Student: The target is L-threonylcarbamoyladenylate synthase from a Bacteroidales bacterium, possibly just one domain of it: MEKEILRCVDRLKKGEVILYPTDTIWGIGCNALNAKTIERIYNIKQRNESKSMLVLLDKAEKIPLYVKKIPLIAWDLITQTDRPTTFIYPTAQNLPKMIIPADGTIAIRITKNAFCKRLIQVLDAPLISTSANISGTTPPNTFNEISKEIIKQMDYIVPEKYADSTDYKPSRIIRFIDDYNFLIIRE

The starting design is an 87-residue minibinder: DKEKLAIRALIIAAFFAQKAIKDSFEENGGDYDGLLEVAKVAKALFENTFENLTEEFPEYKEKFEKFSNNIEFLDAFIELIEILKNQ

Predicted starting complex, target first:
Amino acid sequence: MEKEILRCVDRLKKGEVILYPTDTIWGIGCNALNAKTIERIYNIKQRNESKSMLVLLDKAEKIPLYVKKIPLIAWDLITQTDRPTTFIYPTAQNLPKMIIPADGTIAIRITKNAFCKRLIQVLDAPLISTSANISGTTPPNTFNEISKEIIKQMDYIVPEKYADSTDYKPSRIIRFIDDYNFLIIRE
Amino acid sequence: DKEKLAIRALIIAAFFAQKAIKDSFEENGGDYDGLLEVAKVAKALFENTFENLTEEFPEYKEKFEKFSNNIEFLDAFIELIEILKNQ
């Protein structure tokens, strides 16, 4: 695993796009601080740049780096989740503007996938995560469902053996409304 | 700490109330009578938690009242289901 991590980190630091397994489905990703590479991912997906993207972190203690004001209930709610959960935080910071919607929010998941955690830790930056499909089409559940057109545009593909789940369900999404209130957007 | 435990109980109750409604929509999206029953039960359970905590810890009542929008969200789900049922 460590050789693969070092290889991926080298490619991510060079601004390359990777295809990798996550704790949900396969994702297209890059260094979340690299606006040029993020723009390339929007083009690959044929995705409207007004739509936000998810960032992965390896641990919750890093959230304050990318969120100015963390809702008071966030820490309790993060620790109570029973499966992969994406939280939409107000007041994004220290991220490229192209992934921050007009309302200033940012979607963050703390990944529990061992490969992703280690990759983010060694890269020392958040990891972009988006489904491995053209925007508006059905996200693939497995590696074999990923189109050849997507595969051809990846600079690097992480070996499938680092996938940790056979239940390929997208994450729950929770939006913080204020310090005390929230909405489950997607279960 | 009693305040922290009480706040955590409210967060957990709000989470499971909303989850129950979302799960029911996924399982029974066309059974509006069933969805309405789930939503009303979920609201009642959250309200009971809110009331019990306020009775047990009246000194934290103002803090608990800051969670009131979570009740309004449950009411909004019930209203939405009623609208869908009558179409």
């Amino acid at each position: 695993m460590e050789k693969e991590i070092l290889r991926c980190v080298d490619r991510l630091k060079k601004g390359e796009v990777i295809l990798y397994p996550t704790d949900t489905i396969w994702g297209i990703g890059c260094n979340a601080l690299n606006a040029k590479t993020i723009e390339r991912i929007y083009n690959i997906k044929q995705r409207n740049e007004s739509k936000s993207m998810l960032v992965l972190l390896d641990k919750a203690e890093k959230i304050p780096l990318y969120v100015k004001k963390i809702p008071l209930i966030a820490w309790d709610l993060i620790t109570q989740t029973d499966r992969p959960t994406t939280f939409i935080y107000p007041t994004a910071q220290n991220l490229p503007k192209m992934i921050i919607p007009a309302d200033g929010t940012i979607a963050i998941r703390i990944t529990k996938n061992a490969f992703c955690k280690r990759l983010i830790q060694v890269l020392d930056a958040p990891l972009i995560s988006t489904s491995a499909n053209i925007s508006g089409t059905t996200p693939p559940n497995t590696f074999n469902e990923i189109s050849k057109e997507i595969i051809k545009q990846m600079d690097y593909i992480v070996p499938e053996k680092y996938a940790d789940s056979t239940d390929y369900k997208p994450s729950r999404i929770i939006r913080f409304i204020d310090d005390y209130n929230f909405l489950i957007i997607r279960e | 700490d009693k305040e922290k435990l009480a706040i955590r109980a409210l967060i957990i109750a709000a989470f499971f109330a909303q989850k129950a409604i979302k799960d029911s929509f996924e399982e029974n999206g066309g059974d509006y009578d069933g969805l309405l029953e789930v939503a009303k039960v979920a609201k009642a359970l959250f309200e009971n938690t809110f009331e019990n905590l306020t009775e047990e810890f009246p000194e934290y009542k103002e803090k608990f009242e800051k969670f009131s929008n979570n009740i309004e969200f449950l009411d909004a789900f019930i209203e939405l289901i009623e609208i869908l049922k009558n179409q």

Where does it sit?

Tutor: Binder helices 1 and 3 cover a target site combining helical residues Ile73, Asp76 and Leu77 with strand and loop residues from Arg172 to Glu187. Every structure here, and every gain, loss or tie, is a computational estimate rather than a measurement.

Student: With that design as the baseline, what does p.Glu26Ser do?

Tutor: Predicted binding is unchanged, so the baseline stays. Glu26, on helix 1, only grazes target Lys169, and serine makes no lasting contact, so there seems little to lose.

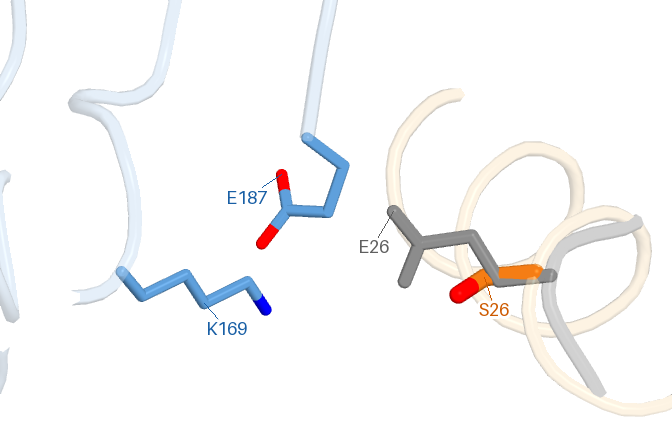
p.Glu26Ser near target Lys169 and Glu187, with the old side chain gray, the new one orange and target residues blue. In every panel, a dashed line is a polar contact in that particular model; a bond that most other predictions lack is treated as absent in the text.

Student: What about p.Phe15Gln + p.Lys66Tyr?

Tutor: This variant comes out far behind in the prediction. Phe15, on helix 1, lies against target Leu77, Arg172, Ile174, Phe182 and Ile184. Lys66, on helix 3, rests on target Tyr180 and has a backbone hydrogen bond with Asn181. Neither replacement holds a contact, and the pose changes. Putting a polar amide into that largely hydrophobic patch is a plausible cause, but the edits are not separated.

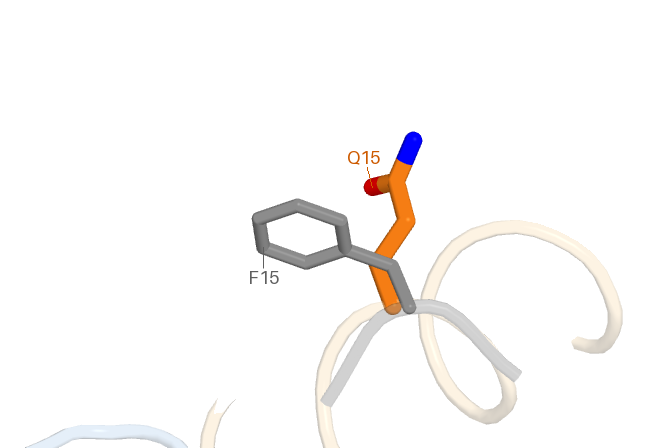
p.Phe15Gln, with the old binder overlaid on the new pose and no target residue near enough to draw.

Student: And p.Lys19Arg + p.Lys22Ser?

Tutor: The pair is predicted to weaken binding. On helix 1, Arg19 keeps lysine's salt bridge to target Glu187 and adds one to Asp82, but remains near the positive Arg172. Ser22 still meets target Glu187 but loses lysine's contact with Ile184. That lost packing may outweigh the extra bridge, though either edit could be responsible.

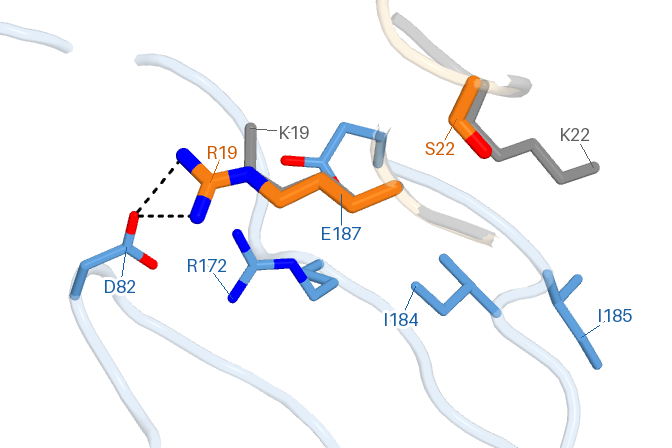
p.Lys19Arg + p.Lys22Ser with target Asp82, Arg172, Ile184, Ile185 and Glu187.

Student: How does p.Lys4Arg + p.Asp23Thr fare?

Tutor: It is superior by the score and becomes the baseline. On helix 1, Arg4 forms a salt bridge with target Asp76, where lysine had no stable contact. Thr23 removes a negative charge near target Glu187 and only brushes it. Binder Arg8 also settles against Asp76, while binder Lys19 loses its bridge to Glu187. Both edits suit acidic neighbors, so neither can take sole credit.

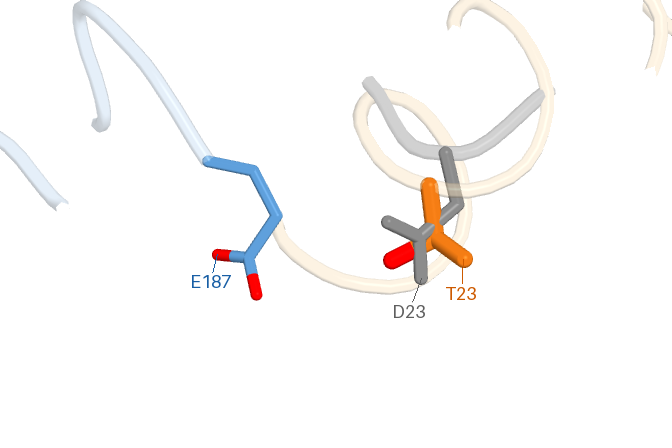
p.Asp23Thr beside target Glu187.

Student: What happens with p.Asn69Lys?

Tutor: It is expected to enhance affinity and is carried forward. This helix 3 position keeps its packing and backbone hydrogen bond with target Asn181. The longer, positive side chain also reaches target Asp178, and that salt bridge probably explains the gain.

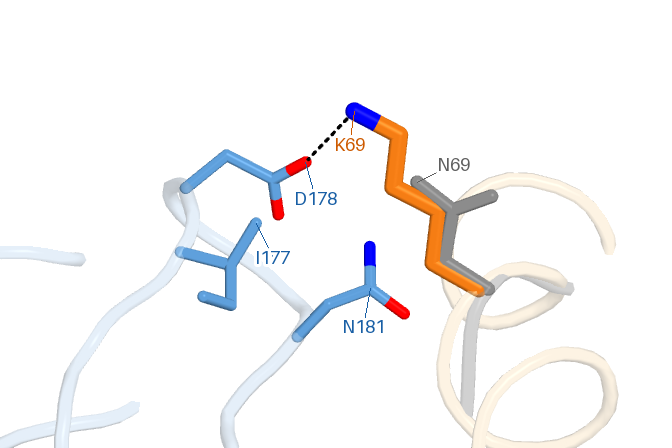
p.Asn69Lys with target Ile177, Asp178 and Asn181.

Student: And p.Thr23Ser?

Tutor: The two are level in the prediction, so Thr23 stays. Both small hydroxyl side chains skim target Glu187, suggesting that threonine's methyl matters little. Binder Lys22 gains a hydrogen bond to the backbone of target Ile185, without evident benefit.

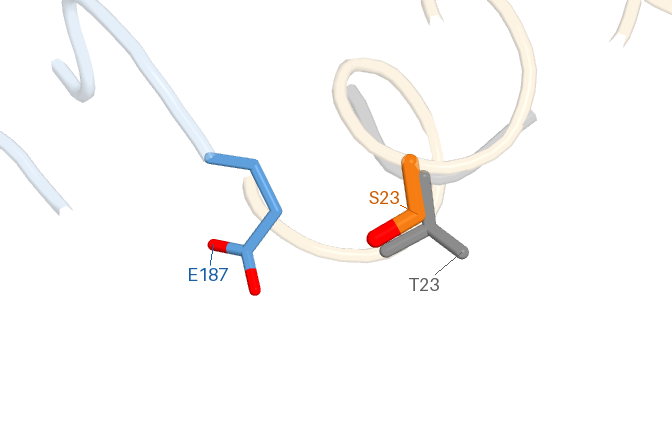
p.Thr23Ser beside target Glu187.

Student: What does p.Lys19Gln do?

Tutor: Predicted binding is essentially unchanged, and the baseline holds. Lys19 now bridges to target Asp82 and lies against Glu187, close to the like-charged Arg172. Glutamine gives up both the attraction and the repulsion, keeps the Glu187 packing and adds a hydrogen bond there. These effects may cancel.

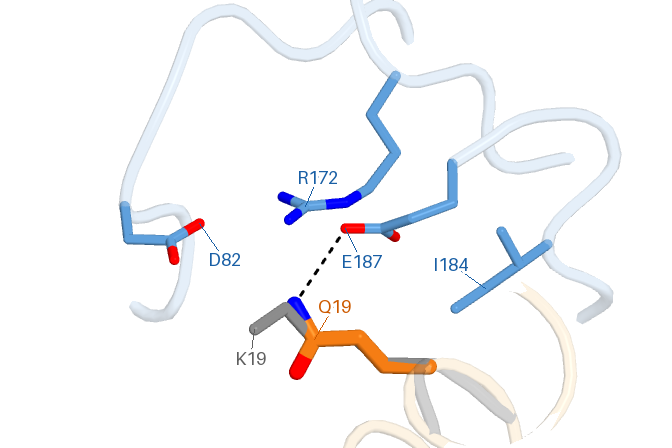
p.Lys19Gln with target Asp82, Arg172, Ile184 and Glu187.

Student: How about p.Asn70Phe?

Tutor: It is far inferior by the score. Asn70, on helix 3, hydrogen-bonds to the backbone of target Tyr180 and Phe182, and both bonds with and rests against Asn181. Phenylalanine makes no lasting contact, and the binder adopts another pose. A bulky ring with no polar groups presumably cannot replace the amide in this network.

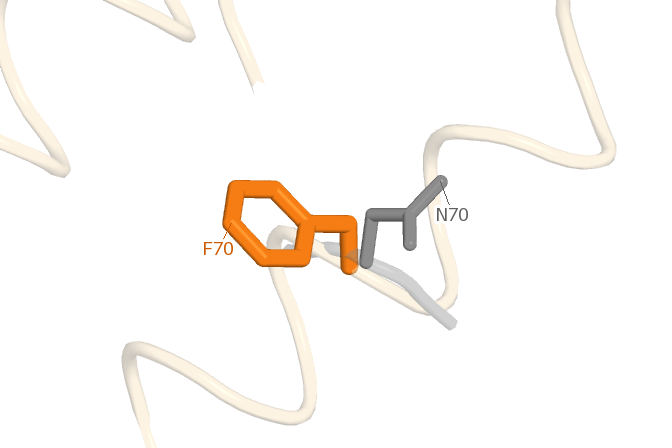
p.Asn70Phe, with the old binder overlaid on the new pose and no target residue near enough to draw.

Student: And p.Phe77Tyr?

Tutor: It ties by the score and is not kept. Phe77, on helix 3, sits against target Leu183, whereas tyrosine only brushes Leu183 and Ile184. Binder Lys22 again bonds to the backbone of target Ile185, perhaps offsetting the looser packing.

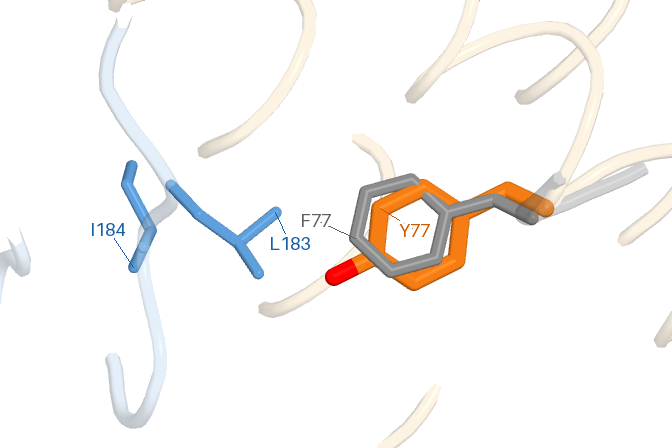
p.Phe77Tyr with target Leu183 and Ile184.

Student: What comes of p.Arg4Asp?

Tutor: Predicted binding is about the same, and Arg4 stays. Aspartate loses the salt bridge to target Asp76 and makes no firm contact. The bridge therefore looks dispensable, hinting that the earlier paired gain owes more to removing binder Asp23.

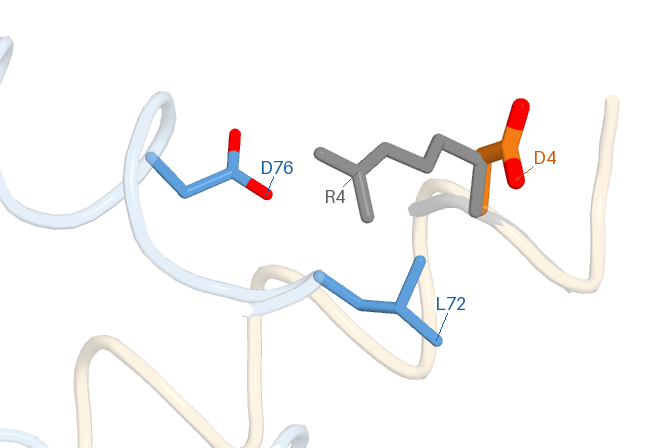
p.Arg4Asp with target Leu72 and Asp76.

Student: And p.Lys19Asn?

Tutor: It is expected to reduce affinity. Like glutamine, asparagine trades the target Asp82 bridge and Arg172 repulsion for a hydrogen bond to Glu187. However, the shorter side chain also loses the packing against Glu187, so reach appears to matter more than charge here.

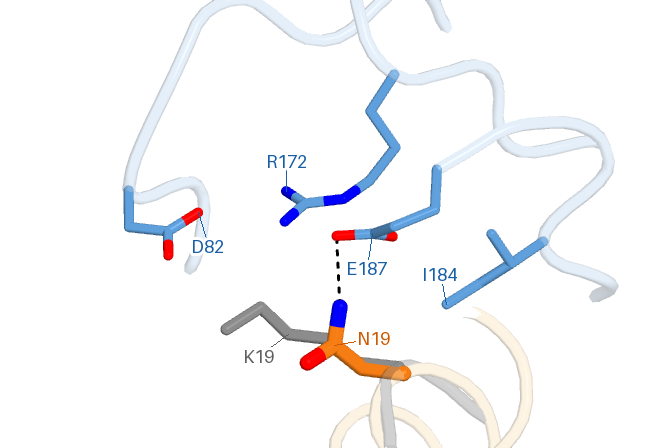
p.Lys19Asn with target Asp82, Arg172, Ile184 and Glu187.

Student: How does p.Phe67Tyr compare?

Tutor: It comes out behind in the prediction. Either ring on helix 3 contacts target Ile73 and Tyr180, but the neighbors change. Binder Lys63 loses target Tyr180, binder Lys69 loses its Asp178 bridge, and target Phe182 gains contact with binder Asn70 while losing binder Phe73. The added hydroxyl may nudge the helix out of place.

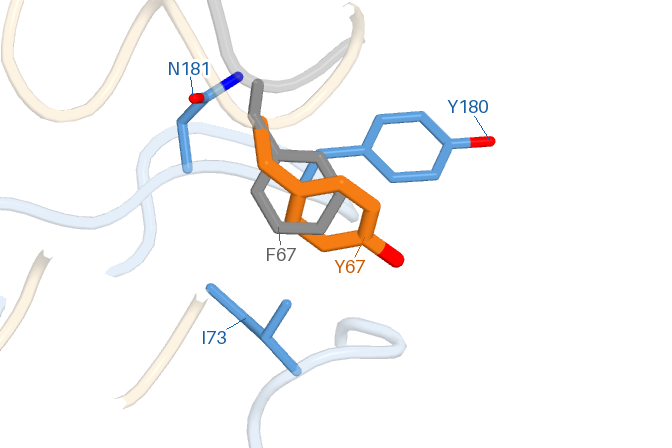
p.Phe67Tyr with target Ile73, Tyr180 and Asn181.

Student: What about p.Asn70Ser + p.Phe73Trp?

Tutor: Predicted binding is reduced. Ser70 loses asparagine's hydrogen bonds and scarcely reaches target Asn181. Trp73, also on helix 3, keeps target Ile177 and Leu183 but exchanges Phe182 for Asn181. The missing bonds are a likely cause, though the larger ring may contribute.

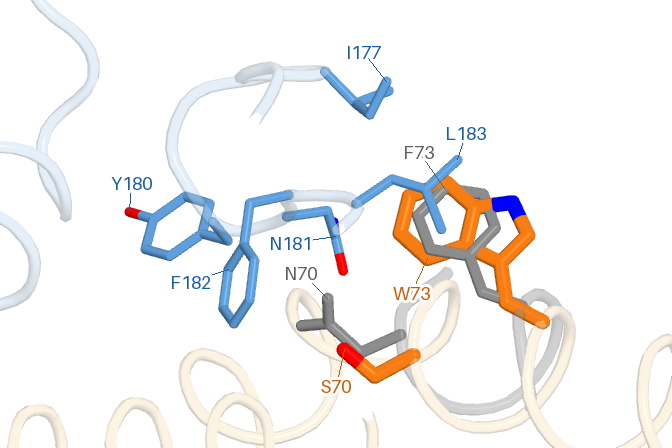
p.Asn70Ser + p.Phe73Trp with target Ile177, Tyr180, Asn181, Phe182 and Leu183.

Student: And p.Ile11Thr?

Tutor: It is predicted to strengthen binding and joins the baseline. On helix 1, isoleucine contacts target Ile73, Asp76 and Leu77, while threonine keeps only the two hydrophobic partners. A smaller, more polar side chain may fit better beside the carboxylate, but no new contact explains the gain.

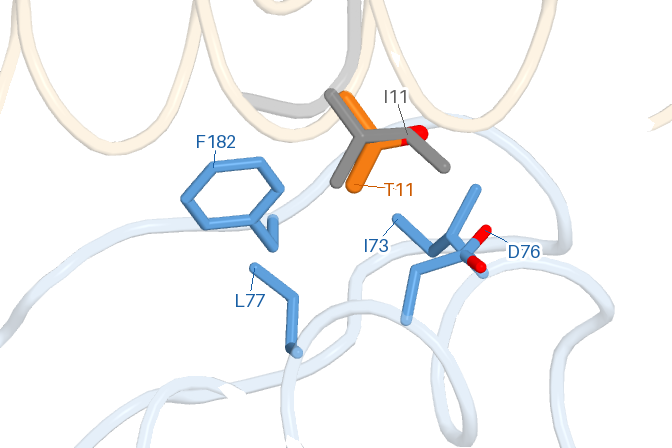
p.Ile11Thr with target Ile73, Asp76, Leu77 and Phe182.

Student: What does p.Arg8Lys do?

Tutor: It draws level in the prediction, so Arg8 remains. Lysine on helix 1 still lies against target Asp76 but lacks arginine's salt bridge. That bridge seems to add little, perhaps because binder Arg4 is available to pair with the same acid.

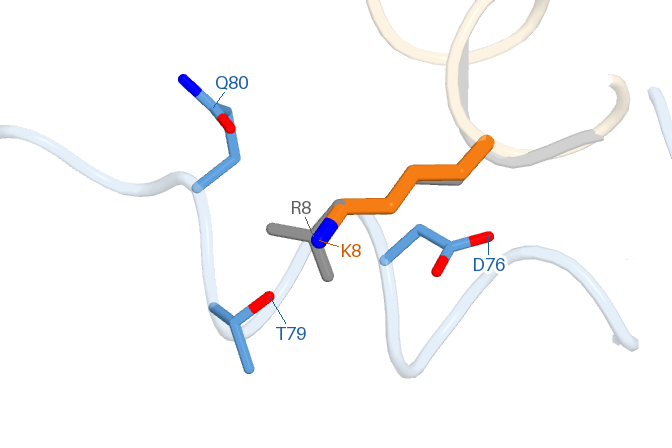
p.Arg8Lys with target Asp76, Thr79 and Gln80.

Student: And p.Lys22Val?

Tutor: No real change in affinity is expected, and the baseline stands. Valine keeps lysine's contacts with target Ile184 and Glu187, while binder Glu26 gains a hydrogen bond to the Glu187 backbone. Position 22 appears to contribute through nonpolar contact more than charge.

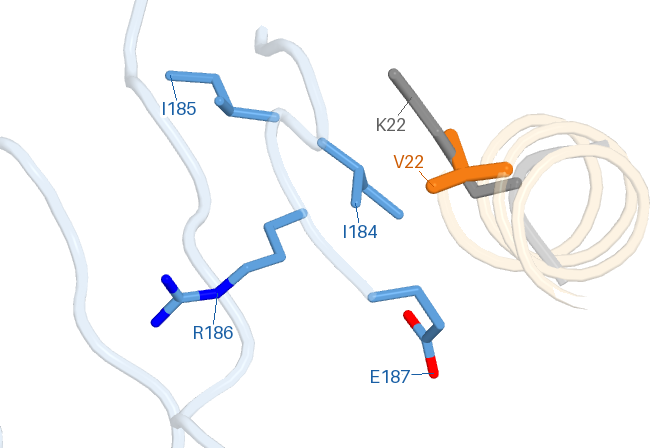
p.Lys22Val with target Ile184, Ile185, Arg186 and Glu187.

Student: How about p.Phe64Leu?

Tutor: It is equivalent by the score and is not adopted. Neither hydrophobic residue holds a target contact from this helix 3 position, which fits the neutral result.

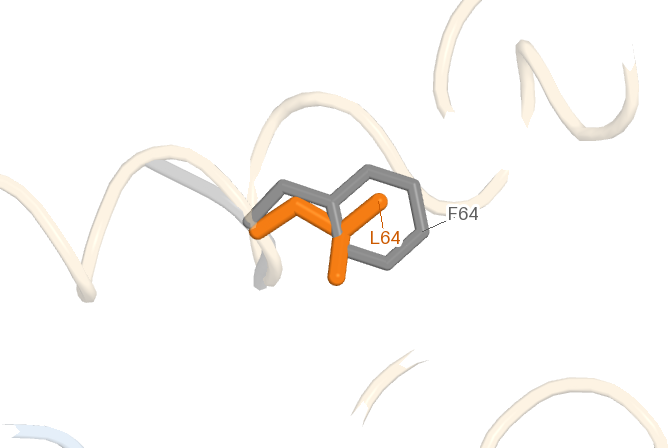
p.Phe64Leu, with no target residue near enough to draw.

Student: And p.Glu26Phe?

Tutor: Predicted binding is greatly reduced, so the edit is dropped. Glu26 now rests against target Glu187. Phenylalanine loses that contact, and binder Phe77 loses target Leu183. Serine was tolerated on an earlier baseline without any contact, so the large hydrophobic ring may be the problem. The contacts alone do not explain so large a drop.

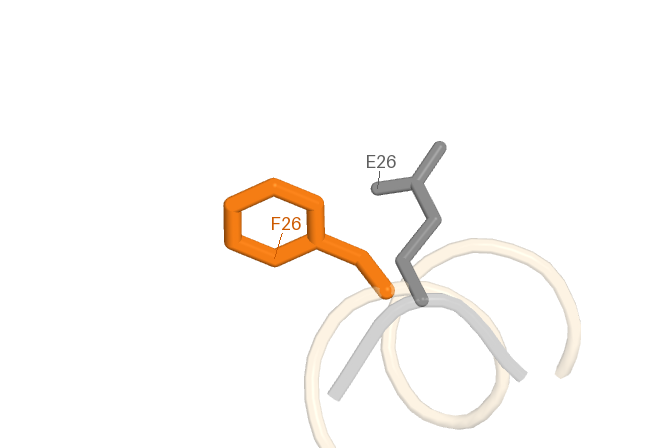
p.Glu26Phe, with the old binder overlaid on the new pose and no target residue near enough to draw.

Student: Which design is best overall?

Tutor: The one carrying p.Lys4Arg + p.Ile11Thr + p.Asp23Thr + p.Asn69Lys comes out far ahead of the start in the prediction, with a confidently modelled interface: DKERLAIRALTIAAFFAQKAIKTSFEENGGDYDGLLEVAKVAKALFENTFENLTEEFPEYKEKFEKFSKNIEFLDAFIELIEILKNQ

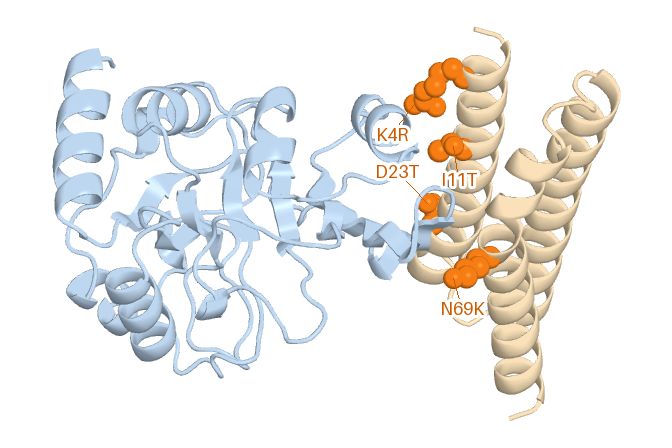
The final complex, with the target pale blue, the binder pale orange and side chains that differ from the start as orange spheres.

Student: So what does this target want from a binder?

Tutor: The predictions favor a hydrophobic center supported by hydrogen bonds to the target's backbone. Binder Phe15 covers the patch around target Leu77, Ile174, Phe182 and Ile184, and binder Phe67 and Phe73 extend the packing. Binder Asn70 and Gln18 supply amides for the backbone bonds. Position 18 is never varied, and positions 15 and 73 change only in pairs, so their importance rests mainly on contacts.

Around that center, the binder does best with threonine at 11, lysine at 69 facing target Asp178, a long polar side chain at 19, enough nonpolar surface at 22 to meet target Ile184, and probably a small neutral residue at 23 near target Glu187. Individual salt bridges to target Asp76 look optional. The predictions argue against phenylalanine at 26 or 70, tyrosine at 67 and asparagine at 19.